# Tuning a nanobody against a fungal lipocalin-like protein

The target was a lipocalin-like domain-containing protein from the Aspergillaceae, and the sequence used may represent one domain of it. The site spanned several strands, neighbouring loops and a short helical stretch, mixing hydrophobic and charged side chains.

Target sequence: MGSQHDIEQALLGSWSLLEFRSQLQDGGEMFPMGKGARGIINYNPNGRMSVQLQPAVIKKVKETVNDLLAYTGRYSVETKSDGSVMVKHHLELCSWPEEDGSYQSRKVELFENQLVLSSPAPLNVEGIAQRIVLRWQKIE

Starting nanobody: EVQLQASGGGLVQAGGSLRLSCAASRSNIIFLTMGWYRQAPGKQRELVASILLSGETKYPDSVKGRFAISRDNAENTVYLQMNSLKPEDTAVYYCNTFTYFDKQFWGQGTQVTVSS

The predicted pose of the binder on its target:
């Protein structure tokens, strides 16, 4: 992995979701949105990003949009002292309005045409540590 | 703000059953995981059941086969069917949810008391 600038350049573009999983502390995996979840994430040169995620299991069919999560905002990349790389998303508009103005951090790993974004640390739910992991493929 | 309302606790004889429910105040939020935890006096809070949006479930051995979790994704409501209850199941039961944004929400708890 190169410099922070190299990582910022590598993020640019559009990526389609390959897999959305929850990684458990014991090494197990679960698929909270189902194995067929779909999504697109975009990172633009003007410092803006957007995400659309759709679970494989769409159960909310009332007068609302199907279980689609969408948000857009700004992003920045930070390299930590231990060499790990984080992207921070500053949400400006979200399909869940209470998240407007909030920040989301993801650990960044890049491999050829794949991007992995994950929870920076395990999410502690007393007795179960979990980490969200999203694997993306570059859209040409 | 997301609020979780748990209900269905009470006093029951050993061998009996109870059904807990927990409804979220918002139906338009996608909860990746919904679950039930319990805490007996002097003990650590422990997981008793979790269920993903996909329907995938997880149980510790202490309740496996006796408890069944389910969820209604349209109403963002999670249920816990507790069968073959034992005195050691006596605890305050809490519902819990996680969202995509790494946020956790807890209900206020409902008391379950199992008499011998």
């Amino acid at each position: 992995m190169g410099s922070q600038h190299d990582i910022e350049q590598a993020l640019l573009g559009s990526w389609s979701l390959l897999e959305f999983r929850s990684q458990l502390q014991d090494g197990g995996e679960m698929f909270p949105m189902g194995k067929g979840a779909r999504g697109i994430i975009n990172y633009n040169p003007n410092g803006r990003m957007s995400v659309q995620l759709q679970p494989a299991v769409i159960k909310k069919v009332k007068e609302t949009v199907n279980d689609l999560l969408a948000y857009t905002g700004r992003y920045s990349v930070e390299t930590k002292s231990d060499g790990s790389v984080m992207v921070k998303h500053h949400l400006e508009l979200c399909s869940w309005p209470e998240e407007d103005g909030s920040y989301q951090s993801r650990k960044v790993e890049l491999f050829e045409n794949q991007l992995v974004l994950s929870s920076p640390a395990p999410l502690n739910v007393e007795g179960i540590a979990q980490r969200i992991v999203l694997r993306w493929q570059k859209i040409e | 703000e997301v609020q979780l309302q748990a209900s269905g606790g009470g006093l029951v004889q050993a061998g009996g059953s109870l059904r807990l429910s927990c409804a979220a105040s918002r139906s338009n939020i996608i909860f990746l995981t919904m679950g039930w935890y319990r805490q007996a006096p002097g003990k650590q809070r422990e997981l008793v059941a979790s269920i993903l949006l996909s329907g995938e479930t997880k149980y510790p051995d202490s309740v496996k086969g006796r408890f069944a979790i389910s969820r209604d994704n349209a109403e963002n409501t999670v249920y816990l069917q507790m069968n073959s209850l034992k005195p050691e199941d006596t605890a305050v039961y809490y519902c819990n949810t996680f969202t995509y944004f790494d946020k956790q929400f807890w209900g206020q708890g409902t008391q379950v008391t199992v008499s011998s």

All structures and binding effects described here were predicted, not measured. Each mutant was made from, and compared with, the current lead, meaning the best design up to that point. Edits always refer to the nanobody, whose binding loops are CDR1, CDR2 and CDR3. Numbering runs sequentially along each chain rather than following an antibody scheme.

## 1. S54H + F101L

In CDR2, S54 hydrogen-bonded to the backbone of target F31 and P32. In CDR3, F101 nestled among target L69, Y71, L91, C94, W96, E99 and Q104. The mutant ranked worse than the starting design.

Histidine traded the serine's bonds for one to the backbone of target M33, while leucine no longer reached target L69, Y71 or C94. An underfilled pocket was a plausible cause, though either edit could have hurt.

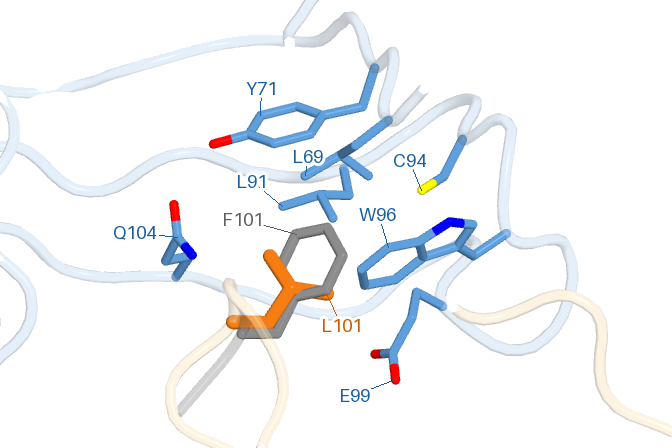
F101L among target L69, Y71, L91 and W96, with the old side chain gray, the new one orange and target residues blue. Each close-up shows one of several predicted models, with close polar atoms joined by dashes; the text goes by what most predictions agree on, which may be fewer bonds.

## 2. N28V + L32G

Both edits fell in CDR1, where the N28 backbone bonded to target W96 and L32 rested against target F20, P32 and M33. This pair ranked worse.

Valine touched target W96 without the hydrogen bond, and glycine made no lasting contact. Nanobody I29 and I30 also left that tryptophan. Removing leucine probably cost hydrophobic burial and may have loosened the loop.

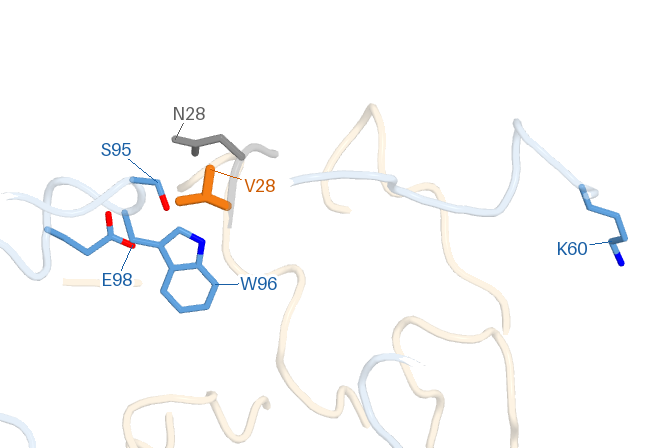
N28V beside target S95, W96 and E98.

## 3. T33S + D102E

T33 in CDR1 only grazed target Q130, while D102 in CDR3 formed a salt bridge with target R106 and a hydrogen bond with target S119. The mutant ranked better and became the current lead.

Glutamate kept both interactions and also reached target L123, while serine brushed target E126. Nanobody Y37 and Q104 gained bonds to the target backbone. Glutamate's extra methylene may have suited the gap, although its effect was not isolated.

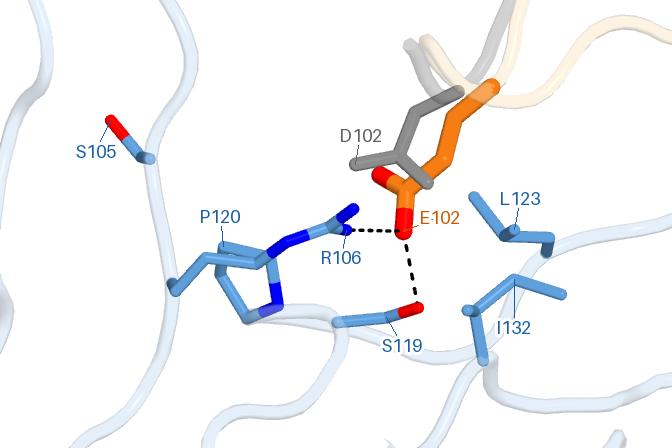
D102E near target R106, S119 and L123.

## 4. L52S + Y100F

L52 in CDR2 lay against target M30 and P32. Y100 in CDR3 sat among target F20, L53, L69 and Y71, hydrogen-bonding to target Y71 and R106. The ranking stayed about the same, so the current lead stood.

Serine retained only target P32. Phenylalanine lost target Y71 but kept the other hydrophobic partners, added target L134 and bonded to target R106 through its backbone. The tyrosine hydroxyl seemed dispensable, unless the edits offset each other.

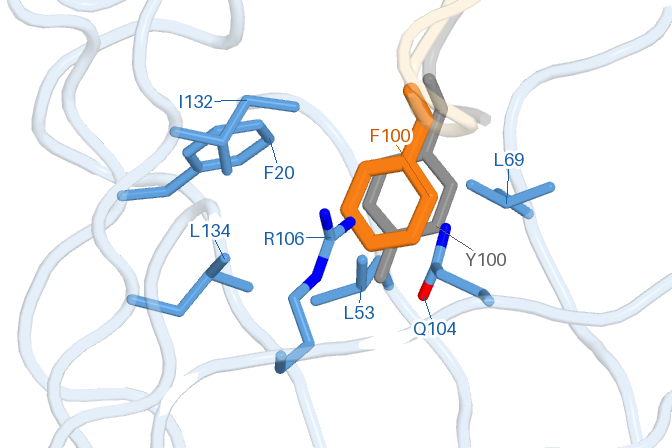
Y100F among target F20, L53, L69, R106 and L134.

## 5. F98I + Y100T

F98 in CDR3 covered target L123, V125 and I132, and Y100 occupied the pocket around target F20 and Y71. Replacing both rings ranked worse.

Isoleucine reached only target L123, and threonine touched only target L69 and W96. The smaller side chains probably left hydrophobic surface uncovered.

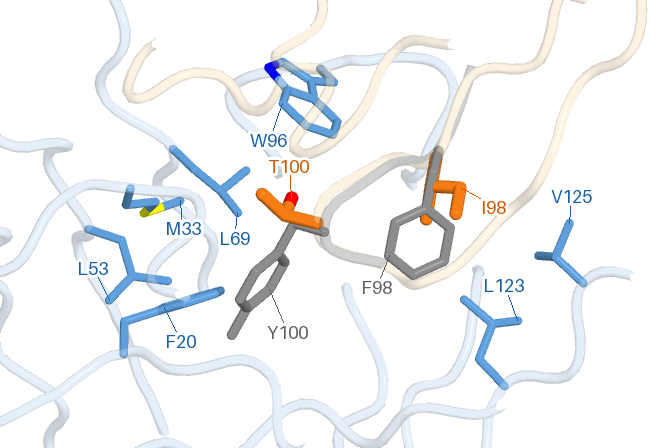
Y100T and F98I with target F20, L69, W96, L123 and V125.

## 6. L53Q + F98W

Nanobody L53 in CDR2 leaned on target M33 and P55, while F98 met the patch around target L123. The result ranked worse than the current lead.

The nanobody shifted on the target. Glutamine gained a backbone bond to target P32 but lost target P55, and tryptophan contacted target P32 and V125. Nanobody L32 left target F20 and P32. The larger ring may have been hard to accommodate without moving its neighbours.

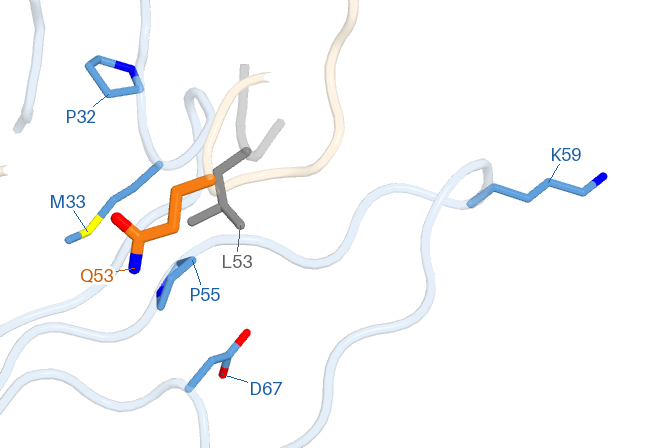
L53Q near target P32, M33 and P55.

## 7. L53Y + T99R

Nanobody L53, next to target M33 and P55, was changed along with T99, a CDR3 residue touching target W96. This mutant ranked far worse.

No reliable binding arrangement emerged, so contacts could not explain the drop. Both replacements added bulk and arginine added charge, either of which might have disrupted the fit.

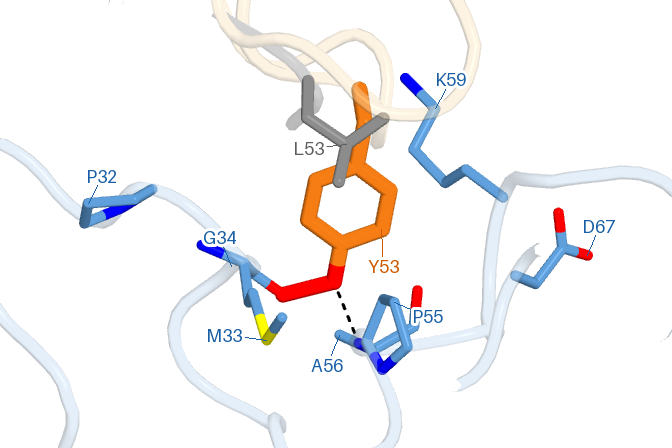
L53Y with target M33, P55 and D67.

## 8. I30M + K58R

I30 in CDR1 made only glancing contact with target L69, and K58 in CDR2 lay against target M30. Together the edits ranked better, and both were carried forward.

The new methionine reached target M33, P55, D67 and W96, while arginine formed a salt bridge with target E126. Broader packing, the new charge pair or both could have improved the predicted binding.

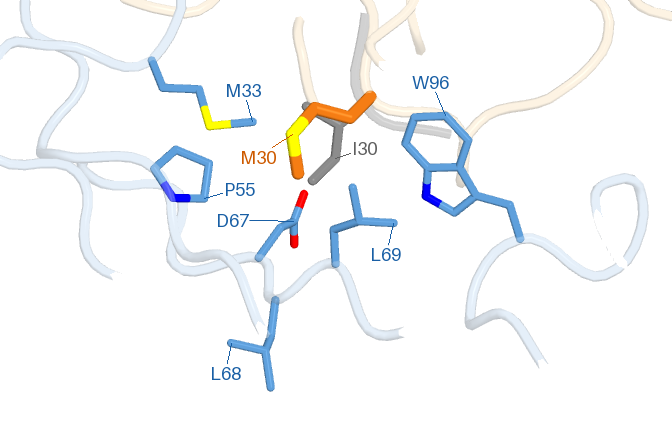
I30M among target M33, P55, D67 and W96.

## 9. E56F + R58V

Within CDR2, E56 skimmed target F31, and R58 held its salt bridge to target E126. The combination ranked worse.

Phenylalanine settled against target M30, which valine scarcely reached. That hydrophobic contact apparently did not make up for removing the arginine and glutamate.

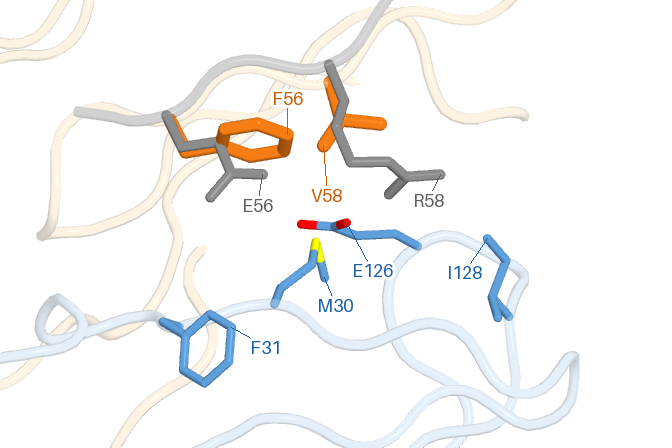
R58V and E56F near target M30, F31 and E126.

## 10. F101Y + K103F

F101 filled the pocket lined by target L69, L91 and W96, and its CDR3 neighbour K103 paired with target E99. Changing them ranked far worse.

The nanobody could not be placed with confidence. A hydroxyl forced into a snug pocket and the removal of a salt bridge were both possible explanations.

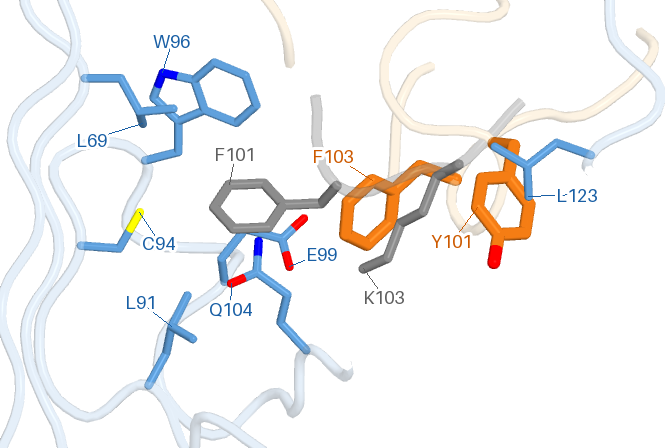
F101Y and K103F, laid onto the earlier design's pose, with target L91, W96 and E99.

## 11. L52N + S54I

L52 contacted target M30 and P32, while S54 bonded to the backbone of the same target loop. The mutant ranked far worse than the current lead.

Asparagine bonded to the backbone of target F31. Isoleucine lost the serine's bonds and met target M33, G34 and I58 instead, and framework residues Y37 and L47 lost their hold on target E126. A bulky, branched residue at position 54 may have pushed CDR2 out of register.

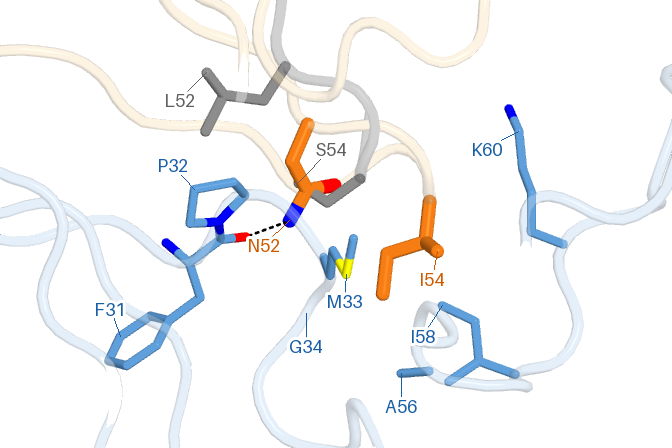
S54I and L52N beside target F31, P32, M33 and G34.

## 12. Y100N

This single edit replaced the ring that, in the current lead, touched target F20, L53, L69, Y71 and W96. It ranked far worse.

The predicted complex was too uncertain to assign new contacts. Given the phenylalanine and threonine mutants, the likeliest reading was that this pocket needed an aromatic ring, for which a small polar group was no substitute.

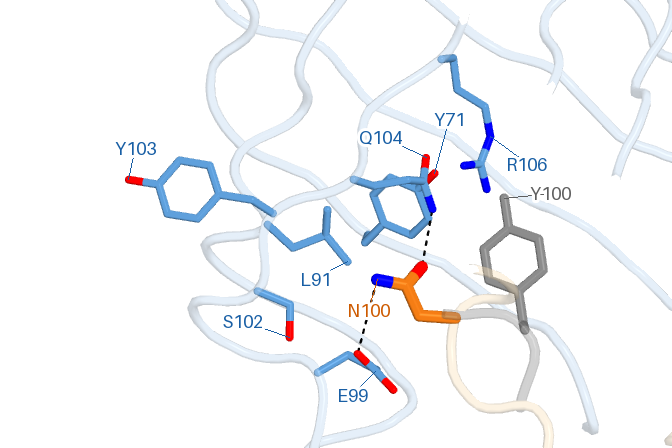
Y100N with target Y71, Q104 and R106.

## 13. F98T + F101I

F98 lay across target L123, V125 and I132, and F101 sat in the pocket beside target W96. Without these phenylalanines, the design ranked far worse.

There was no dependable pose to inspect. Losing two large hydrophobic surfaces at once probably left CDR3 poorly anchored.

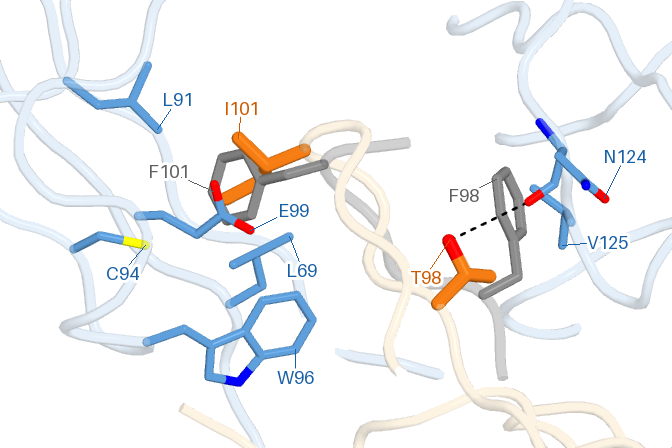
F101I and F98T with target L69, L91, W96 and V125.

## 14. L32M + S50Y

L32 touched target F20, P32 and M33, while S50 in CDR2 hydrogen-bonded to target E126. This pairing ranked worse.

Methionine exchanged target M33 for I132, and tyrosine bonded to target Q130 instead of E126. Nanobody L47 and R58 also lost their interactions with that glutamate, suggesting that tyrosine may have crowded its loop.

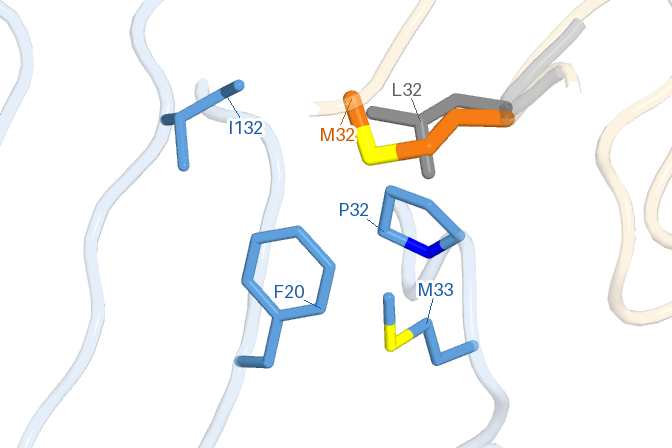
L32M among target F20, P32, M33 and I132.

## 15. S50N + F101R

S50, a partner of target E126, was edited together with F101, which lay among target L69, Y71, L91 and W96. The mutant ranked far worse.

No trustworthy arrangement was predicted. Burying arginine's charge in a largely hydrophobic pocket seemed the likelier problem, though asparagine could have contributed.

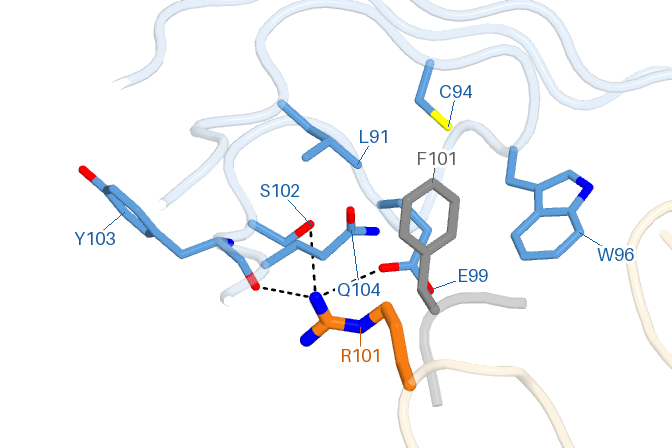
F101R with target L91, C94, W96 and E99.

## 16. S54A + R58E

S54 bonded to the backbone of target F31 and P32, and R58 paired with target E126. The edited design ranked worse.

Alanine preserved the backbone bond to target P32 but lost the bond to target F31. Glutamate gave up the salt bridge and only brushed target M30. Both the missing hydroxyl and a negative charge near target E126 may have mattered.

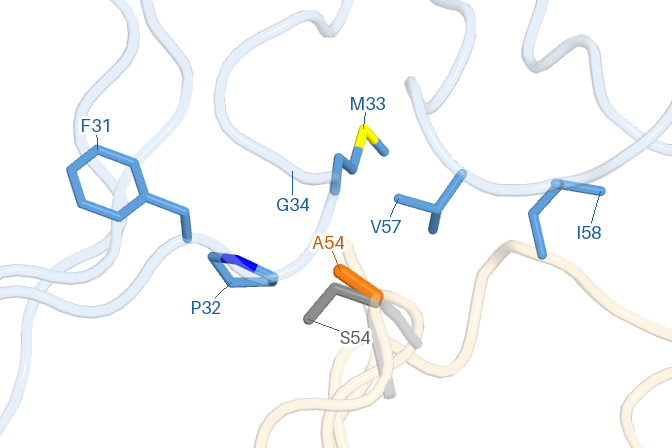
S54A beside target F31, P32 and M33.

## 17. L52N

L52, which rested on target M30 and P32, was now changed alone. The mutant ranked better and took over as the current lead.

Asparagine kept only target P32, while nanobody E56 picked up target M30, and nanobody S33 and L47 gained contacts with target E126 and G127, respectively. However, target E126 lost its hydrogen bond from nanobody S50 and its salt bridge with R58, so the contacts did not clearly explain the gain. The result did implicate S54I in mutant 11, at least alongside N52.

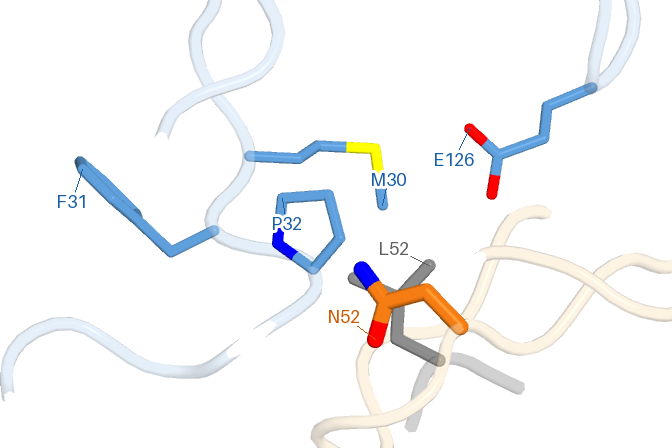
L52N near target M30, F31, P32 and E126.

## 18. M30I

Nanobody M30, by now touching target P55 and W96, was returned to its original isoleucine. It ranked about the same, and methionine stayed.

Isoleucine kept both contacts and added target D67, so either hydrophobic residue seemed adequate. This hinted that K58R mattered more in mutant 8, although the background had since changed.

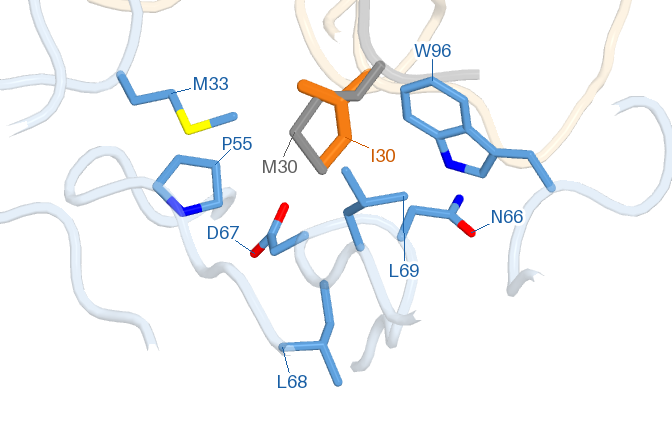
M30I among target P55, D67 and W96.

## What this target wants from a binder

The best design was mutant 17, carrying I30M + T33S + L52N + K58R + D102E. It ranked far better than the start, and its interface was predicted with confidence.

Final nanobody: EVQLQASGGGLVQAGGSLRLSCAASRSNIMFLSMGWYRQAPGKQRELVASINLSGETRYPDSVKGRFAISRDNAENTVYLQMNSLKPEDTAVYYCNTFTYFEKQFWGQGTQVTVSS

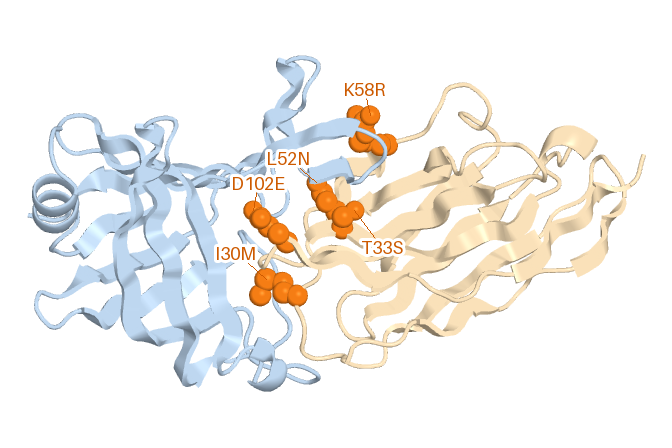
The whole final complex, with the target pale blue, the nanobody pale orange and side chains that differ from the start as orange spheres.

Above all, the predictions favored an aromatic CDR3: F98 over target L123, V125 and I132, Y100 against target F20, L53 and L69, and F101 between target Y71, L91 and W96. The evidence was most direct at position 100, where asparagine alone ranked far worse and phenylalanine appeared tolerable. Every mutant that altered F98 or F101 lost ground, though each carried a second edit. Complementary charges sat beside these rings, with E102 meeting target R106 and K103 meeting target E99.

Around that core, the favored designs kept a hydrophobic residue at nanobody position 30 and leucine at 32. They placed small polar residues, N52 and S54, along the target loop containing F31 and P32, and presented S33, S50 and R58 to the loop containing target E126.

The predictions disfavored mutants that shrank the CDR3 rings, put a charge or hydroxyl at position 101, added bulk at 50, 54, 98 or 99, replaced nanobody L53, or made position 58 short or acidic. Most of these warnings came from paired edits and remain tentative, since a useful edit such as L52N could be hidden by its partner.